Client: What surface does this small binder cover? Its target is a transposase IS200-like domain-containing protein from the Bacteroidota/Chlorobiota group.

Target sequence: MPHSYNKIWIHAIWATKARIPLVHQNIEQNVYQFISNQLREQGCPVRIINGMPDHIHCLFLLNPQKSIAEVIKQIKGSSSHFINQNNLIPEKFAWQTGYAAYSVSESGIEKVFQYIKCQKMHHRKKSFQEEYDAFIKLYGLNEH

Starting binder: QKLILGDQTEEMRKLAKEEIEYMALFMLEEIRKEVEEKGLGDPKVREKIKRDLRNLKKQYDEHMAAVDQ

Co-folded model of the target and the binder:
């Protein structure tokens, strides 16, 4: 290991191909545990993995000797193989090309962890802009 | 904090926008809970809440802009 560490926490998100909802509750823990093990094998400690049937969220500490791209490429490749090899999903499974990743500051880790843990945040039809403006008005926190 | 998009596709761009919305809404709700817990009577609390709201809005705008290029 290096003599010093720079902690870079990554919140990574990727989807099933065409966002088809395939990773259902009856198999998701098998998929998440496999991904967690693969991240740890790459020297990336895992804080949490969760998701919806059509996408995955991972919060992990990036191995300082690896790029985000190579870590996610390996995880997506090995997990799609695992899913197909073990017939966890009746259809031939593939992940969607691409990913989003956020660097997370040390002070933001707990909030991102809670966001990933909490499924209630998937409310349809809410706009941040509308809720933000309403919040400001309600509490009198911003003067025009 | 910093958004990175790998091998951008239209599906991933749409998902990223959805997640930016959901995360911002979640963080706003956490700020609302803090206001309900502590109240806005203490000037130090009120100033912290204002700063957190500014930072949240700025981050939201920056992430949305980054997705759109």
């Amino acid at each position: 290991m290096p003599h010093s560490y720079n902690k870079i926490w990554i919140h990574a998100i990727w989807a099933t191909k065409a966002r088809i909802p395939l990773v259902h509750q009856n198999i998701e823990q098998n998929v998440y545990q496999f991904i967690s093990n693969q991240l740890r094998e790459q020297g990336c400690p895992v804080r949490i993995i969760n998701g919806m049937p059509d996408h995955i969220h991972c919060l992990f500490l990036l191995n300082p000797q690896k790029s985000i791209a190579e870590v996610i490429k390996q995880i997506k490749g090995s997990s799609s193989h695992f899913i197909n090899q073990n017939n966890l999903i009746p259809e031939k499974f593939a992940w969607q090309t691409g990913y989003a990743a956020y660097s997370v500051s040390e002070s933001g880790i707990e909030k991102v962890f809670q966001y990933i843990k909490c499924q209630k945040m998937h409310h349809r039809k809410k706009s941040f802009q509308e809720e933000y403006d309403a919040f400001i008005k309600l509490y009198g926190l911003n003067e025009h | 904090q910093k958004l990175i998009l790998g091998d951008q596709t239209e599906e991933m761009r749409k998902l990223a926008k959805e997640e930016i919305e959901y995360m911002a809404l979640f963080m706003l709700e956490e700020i609302r809970k803090e206001v309900e817990e502590k109240g806005l009577g203490d000037p130090k609390v009120r100033e912290k809440i204002k700063r957190d709201l500014r930072n949240l809005k700025k981050q939201y705008d920056e992430h949305m802009a980054a997705v759109d290029q």

Consultant: It covers part of a sheet and the helices beside it. The binder's strand pairs with the target strand from Tyr99 to Ser103. Its first helix crosses target Ile13, His55, His57 and Tyr115, then joins its second helix around target Phe128, Tyr132 and Phe135. Every structure and outcome here is predicted by computation, and none is measured. The starting binder is the incumbent until a design improves on it.

Client: What does Glu19Arg do in the binder's first helix?

Consultant: It is expected to reduce affinity sharply. Glutamate hydrogen-bonds to target His55, His57 and Tyr115. Arginine gives up those bonds, bonding to target His11 and lying against Tyr102 instead. The site probably suits a carboxylate that accepts hydrogen bonds better than a long, positive donor.

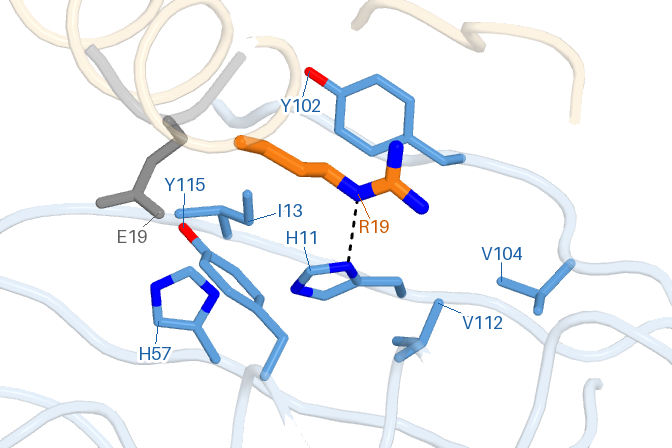
Glu19Arg near target His11, His57 and Tyr115, with the old side chain gray, the new one orange and target residues blue. In every panel, a dashed line is a polar contact in that particular model; the description keeps to bonds found in a majority of the models.

Client: How about Lys2Phe, Glu11Ile and Glu19Tyr together?

Consultant: That design is a poorer predicted binder. Tyrosine also trades the glutamate's bonds for one to target His11. Binder Phe2 keeps only part of the bonding to target Ser103, while Ile11 adds contact with target Ala18 and Arg19. Losing Glu19 is a plausible cause, though the mutations aren't separated.

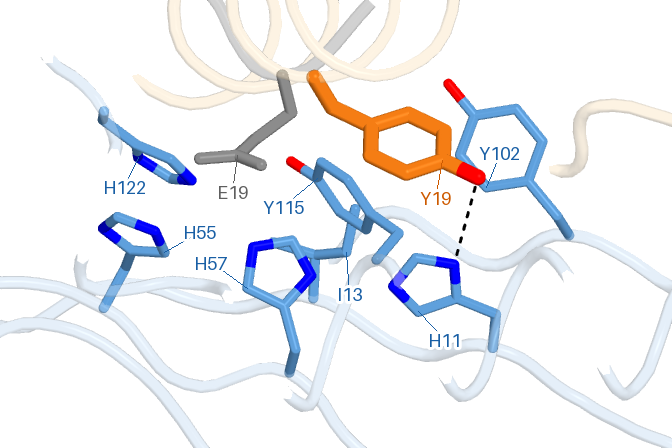
Glu19Tyr among target His11, His55, His57 and Tyr115.

Client: And Lys2Ile with Glu11Tyr?

Consultant: Predicted affinity hardly moves, so the incumbent stays. In the binder's strand, Ile2 preserves the bonds to target Ser103, as suits a pairing made through backbone. Binder Tyr11 reaches beyond target Gln96 to Ala18 and Arg19, without evident benefit.

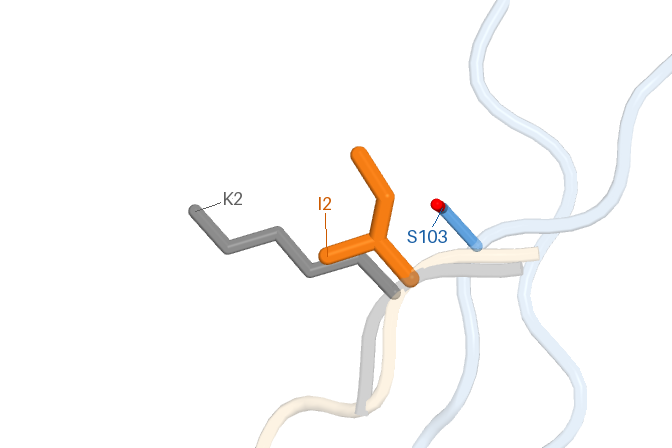
Lys2Ile beside target Ser103.

Client: What happens with Leu5Lys, Glu18Pro and Arg32Leu?

Consultant: The result is a far poorer predicted binder, with no reliable placement on the target. In the incumbent, Leu5 rests on target Ala100, Glu18 forms a salt bridge with target Arg19, and Arg32 lies against target Phe135. A charge at a nonpolar contact or a proline inside a helix could each do harm, but I can't assign the blame.

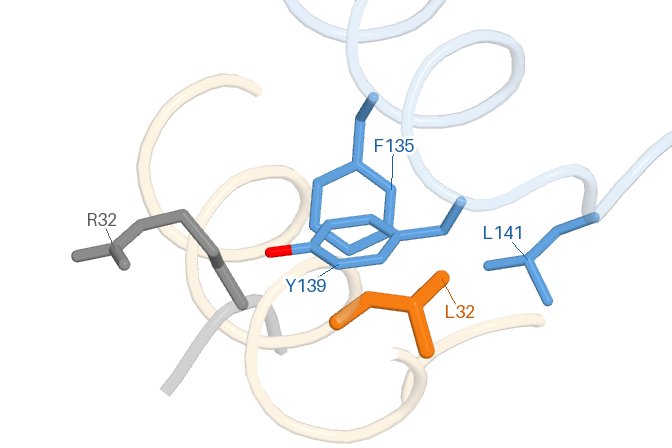
Arg32Leu near target Phe135, Tyr139 and Leu141, with the variant laid onto the earlier design's pose.

Client: What about Glu11Val and Tyr60Phe?

Consultant: This pair is expected to enhance affinity, and the design becomes the incumbent. Val11, early in the first helix, adds target Ala18 and Arg19 to the Gln96 contact. Phe60, in the second helix, meets target Phe128 as tyrosine did, minus the hydroxyl. Both changes may favor nonpolar burial, but isoleucine and tyrosine at binder position 11 reached the same residues in designs that didn't improve, so the contacts alone don't explain the gain.

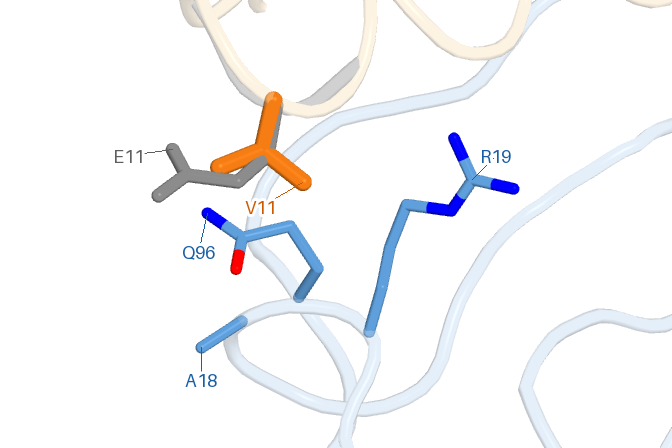
Glu11Val with target Ala18, Arg19 and Gln96.

Client: How do Ile4Tyr, Glu36Ile and Arg54Tyr compare with that?

Consultant: They leave predicted affinity about level and aren't kept. Binder Tyr4 retains the backbone bond to target Ala101 and adds contact with Ile68. Binder Ile36 only brushes target Tyr139, and position 54 stays at the fringe of target Tyr132.

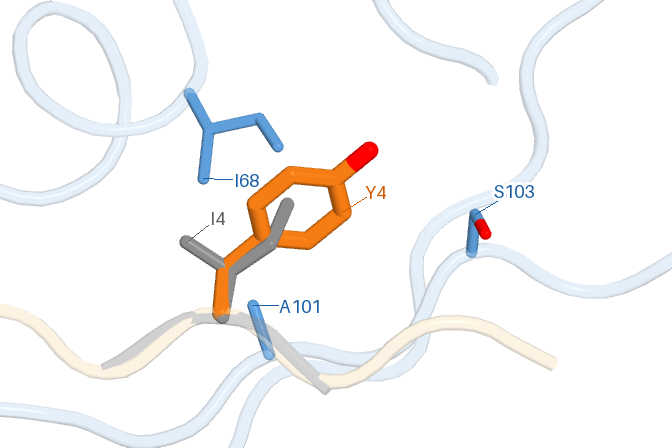
Ile4Tyr near target Ile68, Ala101 and Ser103.

Client: What does Met12Pro do alone?

Consultant: Expect it to reduce affinity. Methionine extends from the first helix across target Trp14, Gly98 and Tyr99, whereas proline reaches only Gln96 and Gly98. Binder Thr9 and Val11 also lose some contact. Proline is probably too short for this patch, and it may strain the helix.

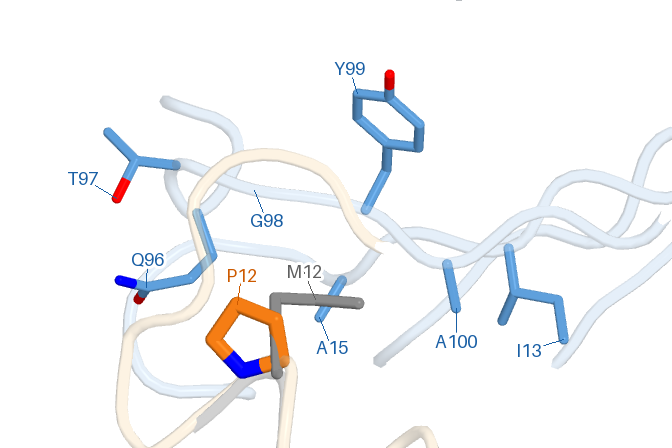
Met12Pro beside target Gln96, Gly98 and Tyr99.

Client: And Glu19His combined with Leu28Val?

Consultant: Together they make a much poorer predicted binder. Histidine still bonds to target His55 and Tyr115, but no longer to His57. Further along the helix, the shorter valine keeps target Phe128 and Phe135 but loses Glu131. The incomplete polar network, the thinner packing or both could be responsible.

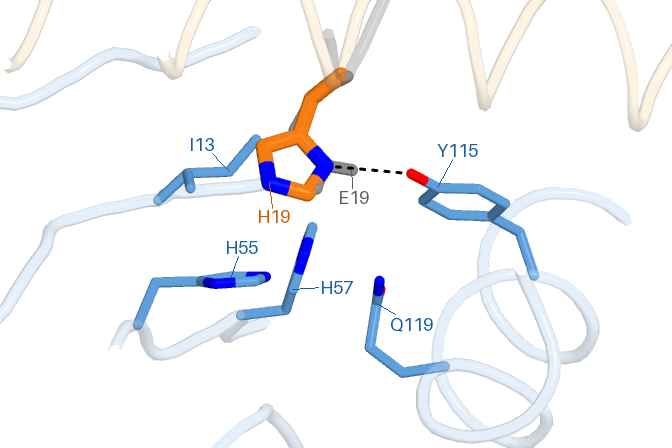
Glu19His among target His55, His57 and Tyr115.

Client: What comes of Gly6Pro, Asp7Glu and Arg46Lys?

Consultant: The predicted binding is essentially unchanged, and the incumbent stands. Proline has no amide hydrogen, and the backbone bond to target Tyr99 gives way to simple contact. Binder Glu7 remains peripheral. In the second helix, Lys46 keeps target Leu141 but drops arginine's bond to the Gly140 backbone. These edge bonds seem dispensable in this combination.

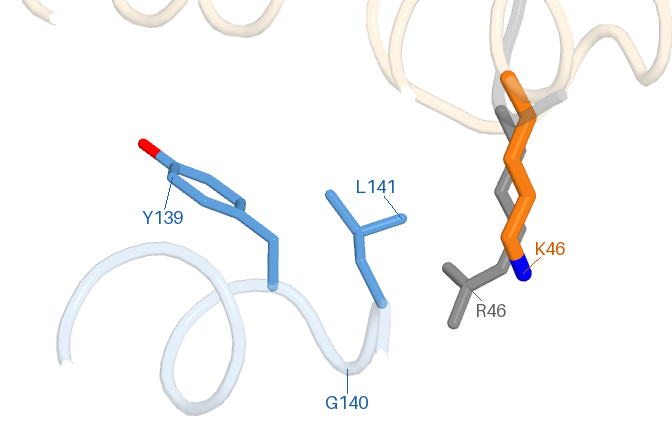
Arg46Lys near target Tyr139, Gly140 and Leu141.

Client: What about Gly6Ala by itself?

Consultant: It is about as good a predicted binder as the incumbent, so it isn't adopted. Alanine keeps the backbone bond to target Tyr99 and adds contact with it. The end of the binder's strand apparently has room for a methyl group but gains little from it.

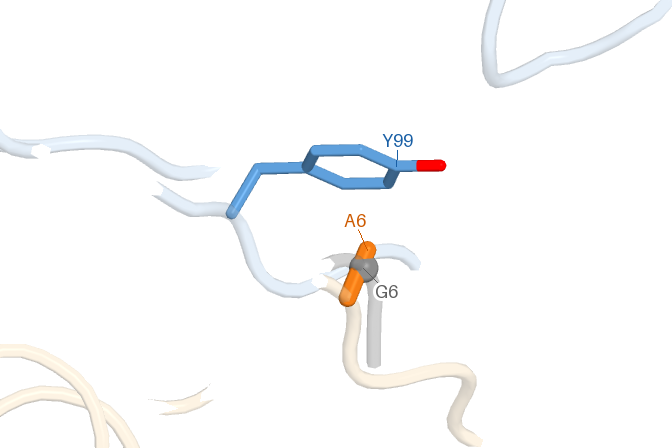
Gly6Ala beside target Tyr99.

Client: How does Glu19Arg fare now that the binder carries Val11 and Phe60?

Consultant: Again it is expected to reduce affinity greatly. Arginine turns to target His11, abandoning the bonds to His55, His57 and Tyr115. The improvement elsewhere doesn't make up for the glutamate.

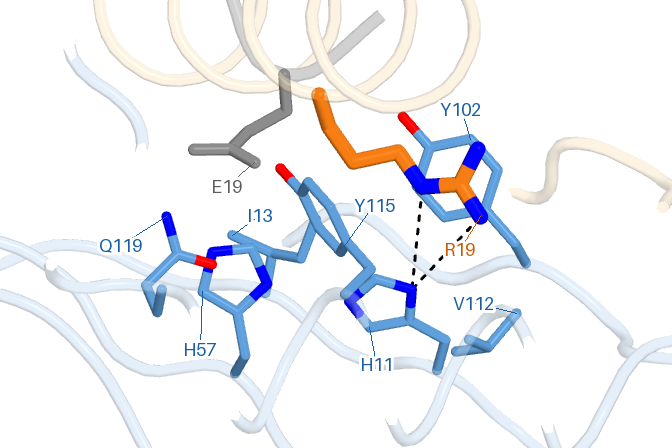
Glu19Arg near target His11, Ile13, Tyr102 and Tyr115.

Client: And Glu19Asp with Arg32Phe and Leu53Trp?

Consultant: This is a poorer predicted binder than the incumbent. Aspartate keeps the charge but is one carbon shorter, and it bonds to target Tyr115 while missing both histidines. Binder Phe32 adds target Tyr139, and Trp53 gains target Ile136 and a hydrogen bond to Tyr132, though binder Arg46 loses its contacts. Reach seems to matter at position 19 as well as charge, but the bulky additions could contribute to the loss.

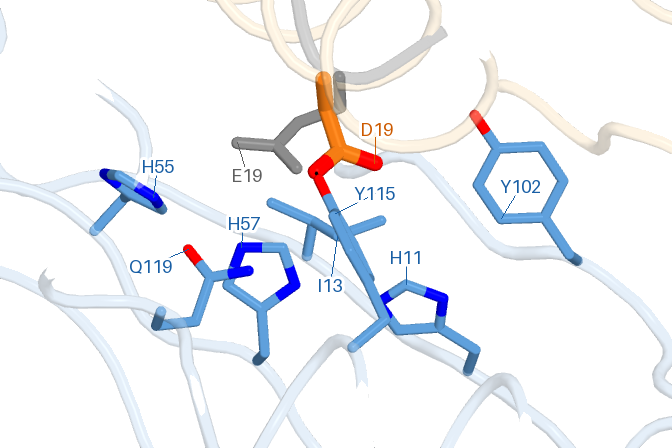
Glu19Asp with target His55, His57 and Tyr115.

Client: What about Leu15Glu, Glu19Val and Arg46Lys?

Consultant: They are expected to reduce affinity severely, and the binder's position becomes uncertain. The incumbent's Leu15 nestles among target Ile13, Ala15, Arg19 and His55, where a charge may be costly to bury. Valine's side chain cannot make Glu19's hydrogen bonds. Lys46 appeared earlier in a neutral design, so I suspect the other two mutations.

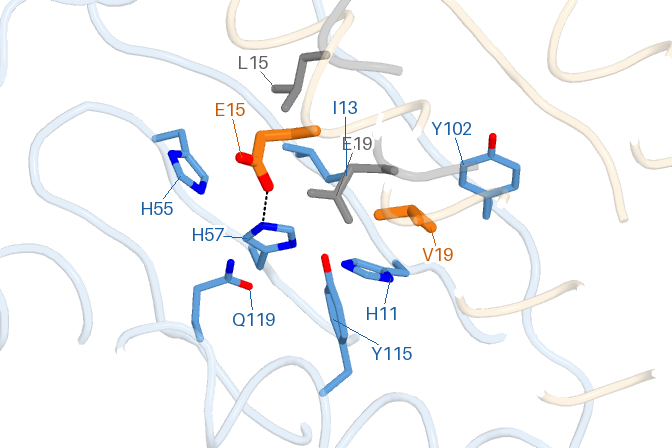
Leu15Glu and Glu19Val near target Ile13, His55, His57 and Tyr115.

Client: How about Lys14Phe and Leu15Phe?

Consultant: The pair gives a far poorer predicted binder, with no dependable bound arrangement. Binder Lys14 only grazed target Arg19, while Leu15 sat well within the interface. A rigid ring may not fit the leucine's space, although the outer phenylalanine can't be cleared.

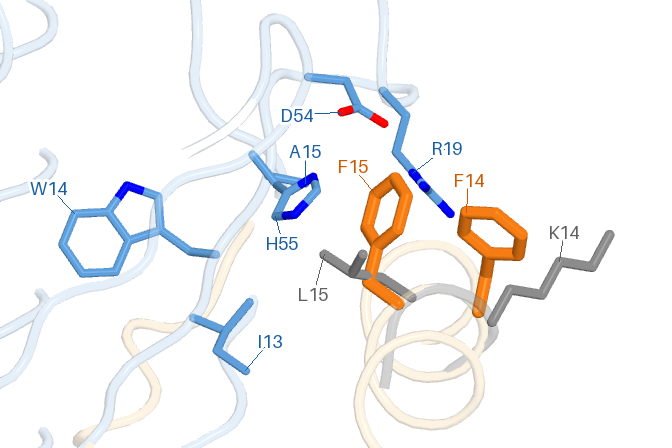
Lys14Phe and Leu15Phe near target Ile13, Ala15, Arg19 and His55, with the variant laid onto the earlier design's pose.

Client: What does Ala16Met do?

Consultant: On its own it is expected to enhance affinity, giving a new incumbent. Alanine, in the first helix, scarcely reached target Ala100 and Tyr102. Methionine settles against both and against target Ile13, which binder Leu15 now leaves. Its flexible, nonpolar chain probably fills spare room over the sheet.

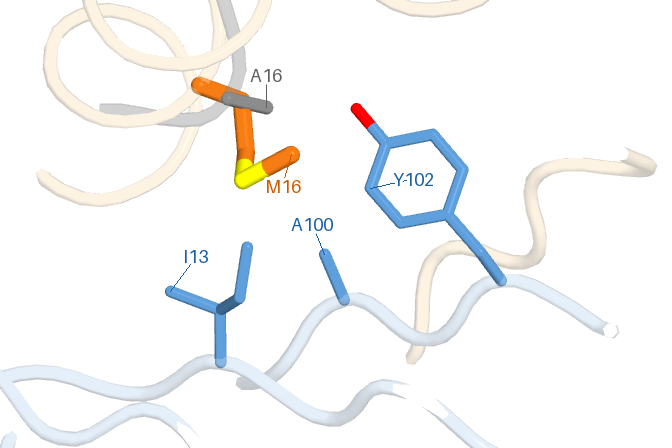
Ala16Met with target Ile13, Ala100 and Tyr102.

Client: And Asp7Glu with Phe26Met on that background?

Consultant: That combination is expected to reduce affinity, so it is dropped. Binder Phe26 spans target Gln114 and Tyr115, but methionine keeps only Tyr115, and binder Met27 loses target Lys111. Glu7 gains contact with target Thr97 while binder Thr9 loses its bond there. Since Glu7 was tolerated in another combination, the missing ring is the likelier cause, though it isn't isolated.

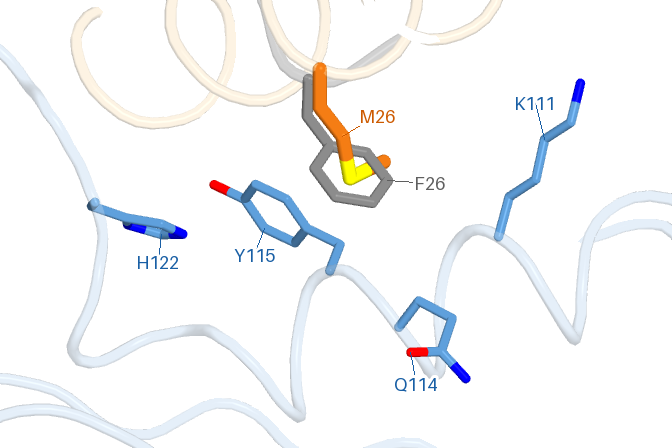
Phe26Met near target Lys111, Gln114 and Tyr115.

Client: What about Asp7Asn, Gln8Met and Ala66Leu?

Consultant: They make a better predicted binder, which takes over as the incumbent. In the loop after the binder's strand, Asn7 stays marginal to target Thr97 and Gly98, and Met8 just skims target Tyr99. Leu66, in the second helix, has no lasting target contact. Binder Thr9 gains a hydrogen bond to target Gln96, and Met12 gains target Ala15. The loop may sit better, but the mutated residues' own contacts explain little, and none earns individual credit.

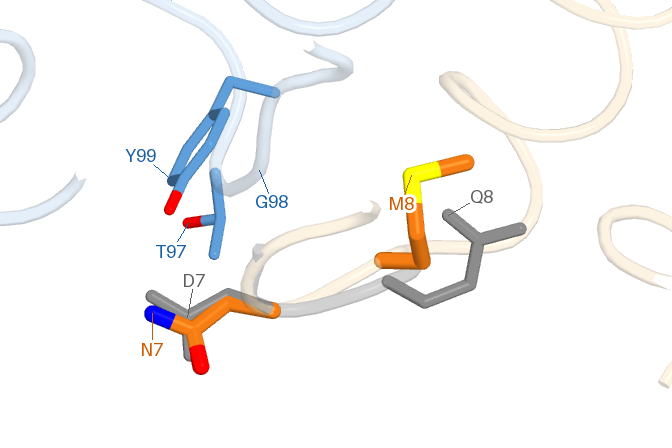
Asp7Asn and Gln8Met beside target Thr97, Gly98 and Tyr99.

Client: Which design is best overall?

Consultant: That last one, which carries Asp7Asn, Gln8Met, Glu11Val, Ala16Met, Tyr60Phe and Ala66Leu. It is a far better predicted binder than the start, and its interface is modelled with confidence.

Final binder: QKLILGNMTEVMRKLMKEEIEYMALFMLEEIRKEVEEKGLGDPKVREKIKRDLRNLKKQFDEHMALVDQ

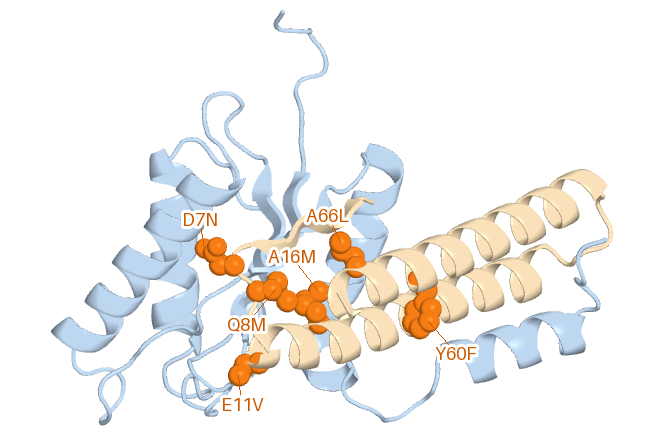
The final complex, with the target pale blue, the binder pale orange and side chains that differ from the start as orange spheres.

Client: So what does this target want from a binder?

Consultant: The predictions favor a strand paired with target Ala101 and Ser103, with some freedom of side chain at binder positions 2, 4 and 6. Above all, they favor glutamate at binder position 19, the only residue tried that bonds to target His55, His57 and Tyr115 together. Nearby, they favor methionine at binder positions 12 and 16 to cover the sheet.

On evidence from combined mutations, they also favor binder Leu15, an aromatic ring at position 26 against target Gln114 and Tyr115, and Leu28 against target Phe128 and Phe135. Val11 and Phe60 are supported as a pair, and Asn7, Met8 and Leu66 as a group.

They argue against replacing Glu19, especially with arginine, against proline in the binder's first helix and, less certainly, against charge or an aromatic ring at position 15. Extra contact at the rim often brings no predicted gain, so it is a poor trade for the central hydrogen bonds.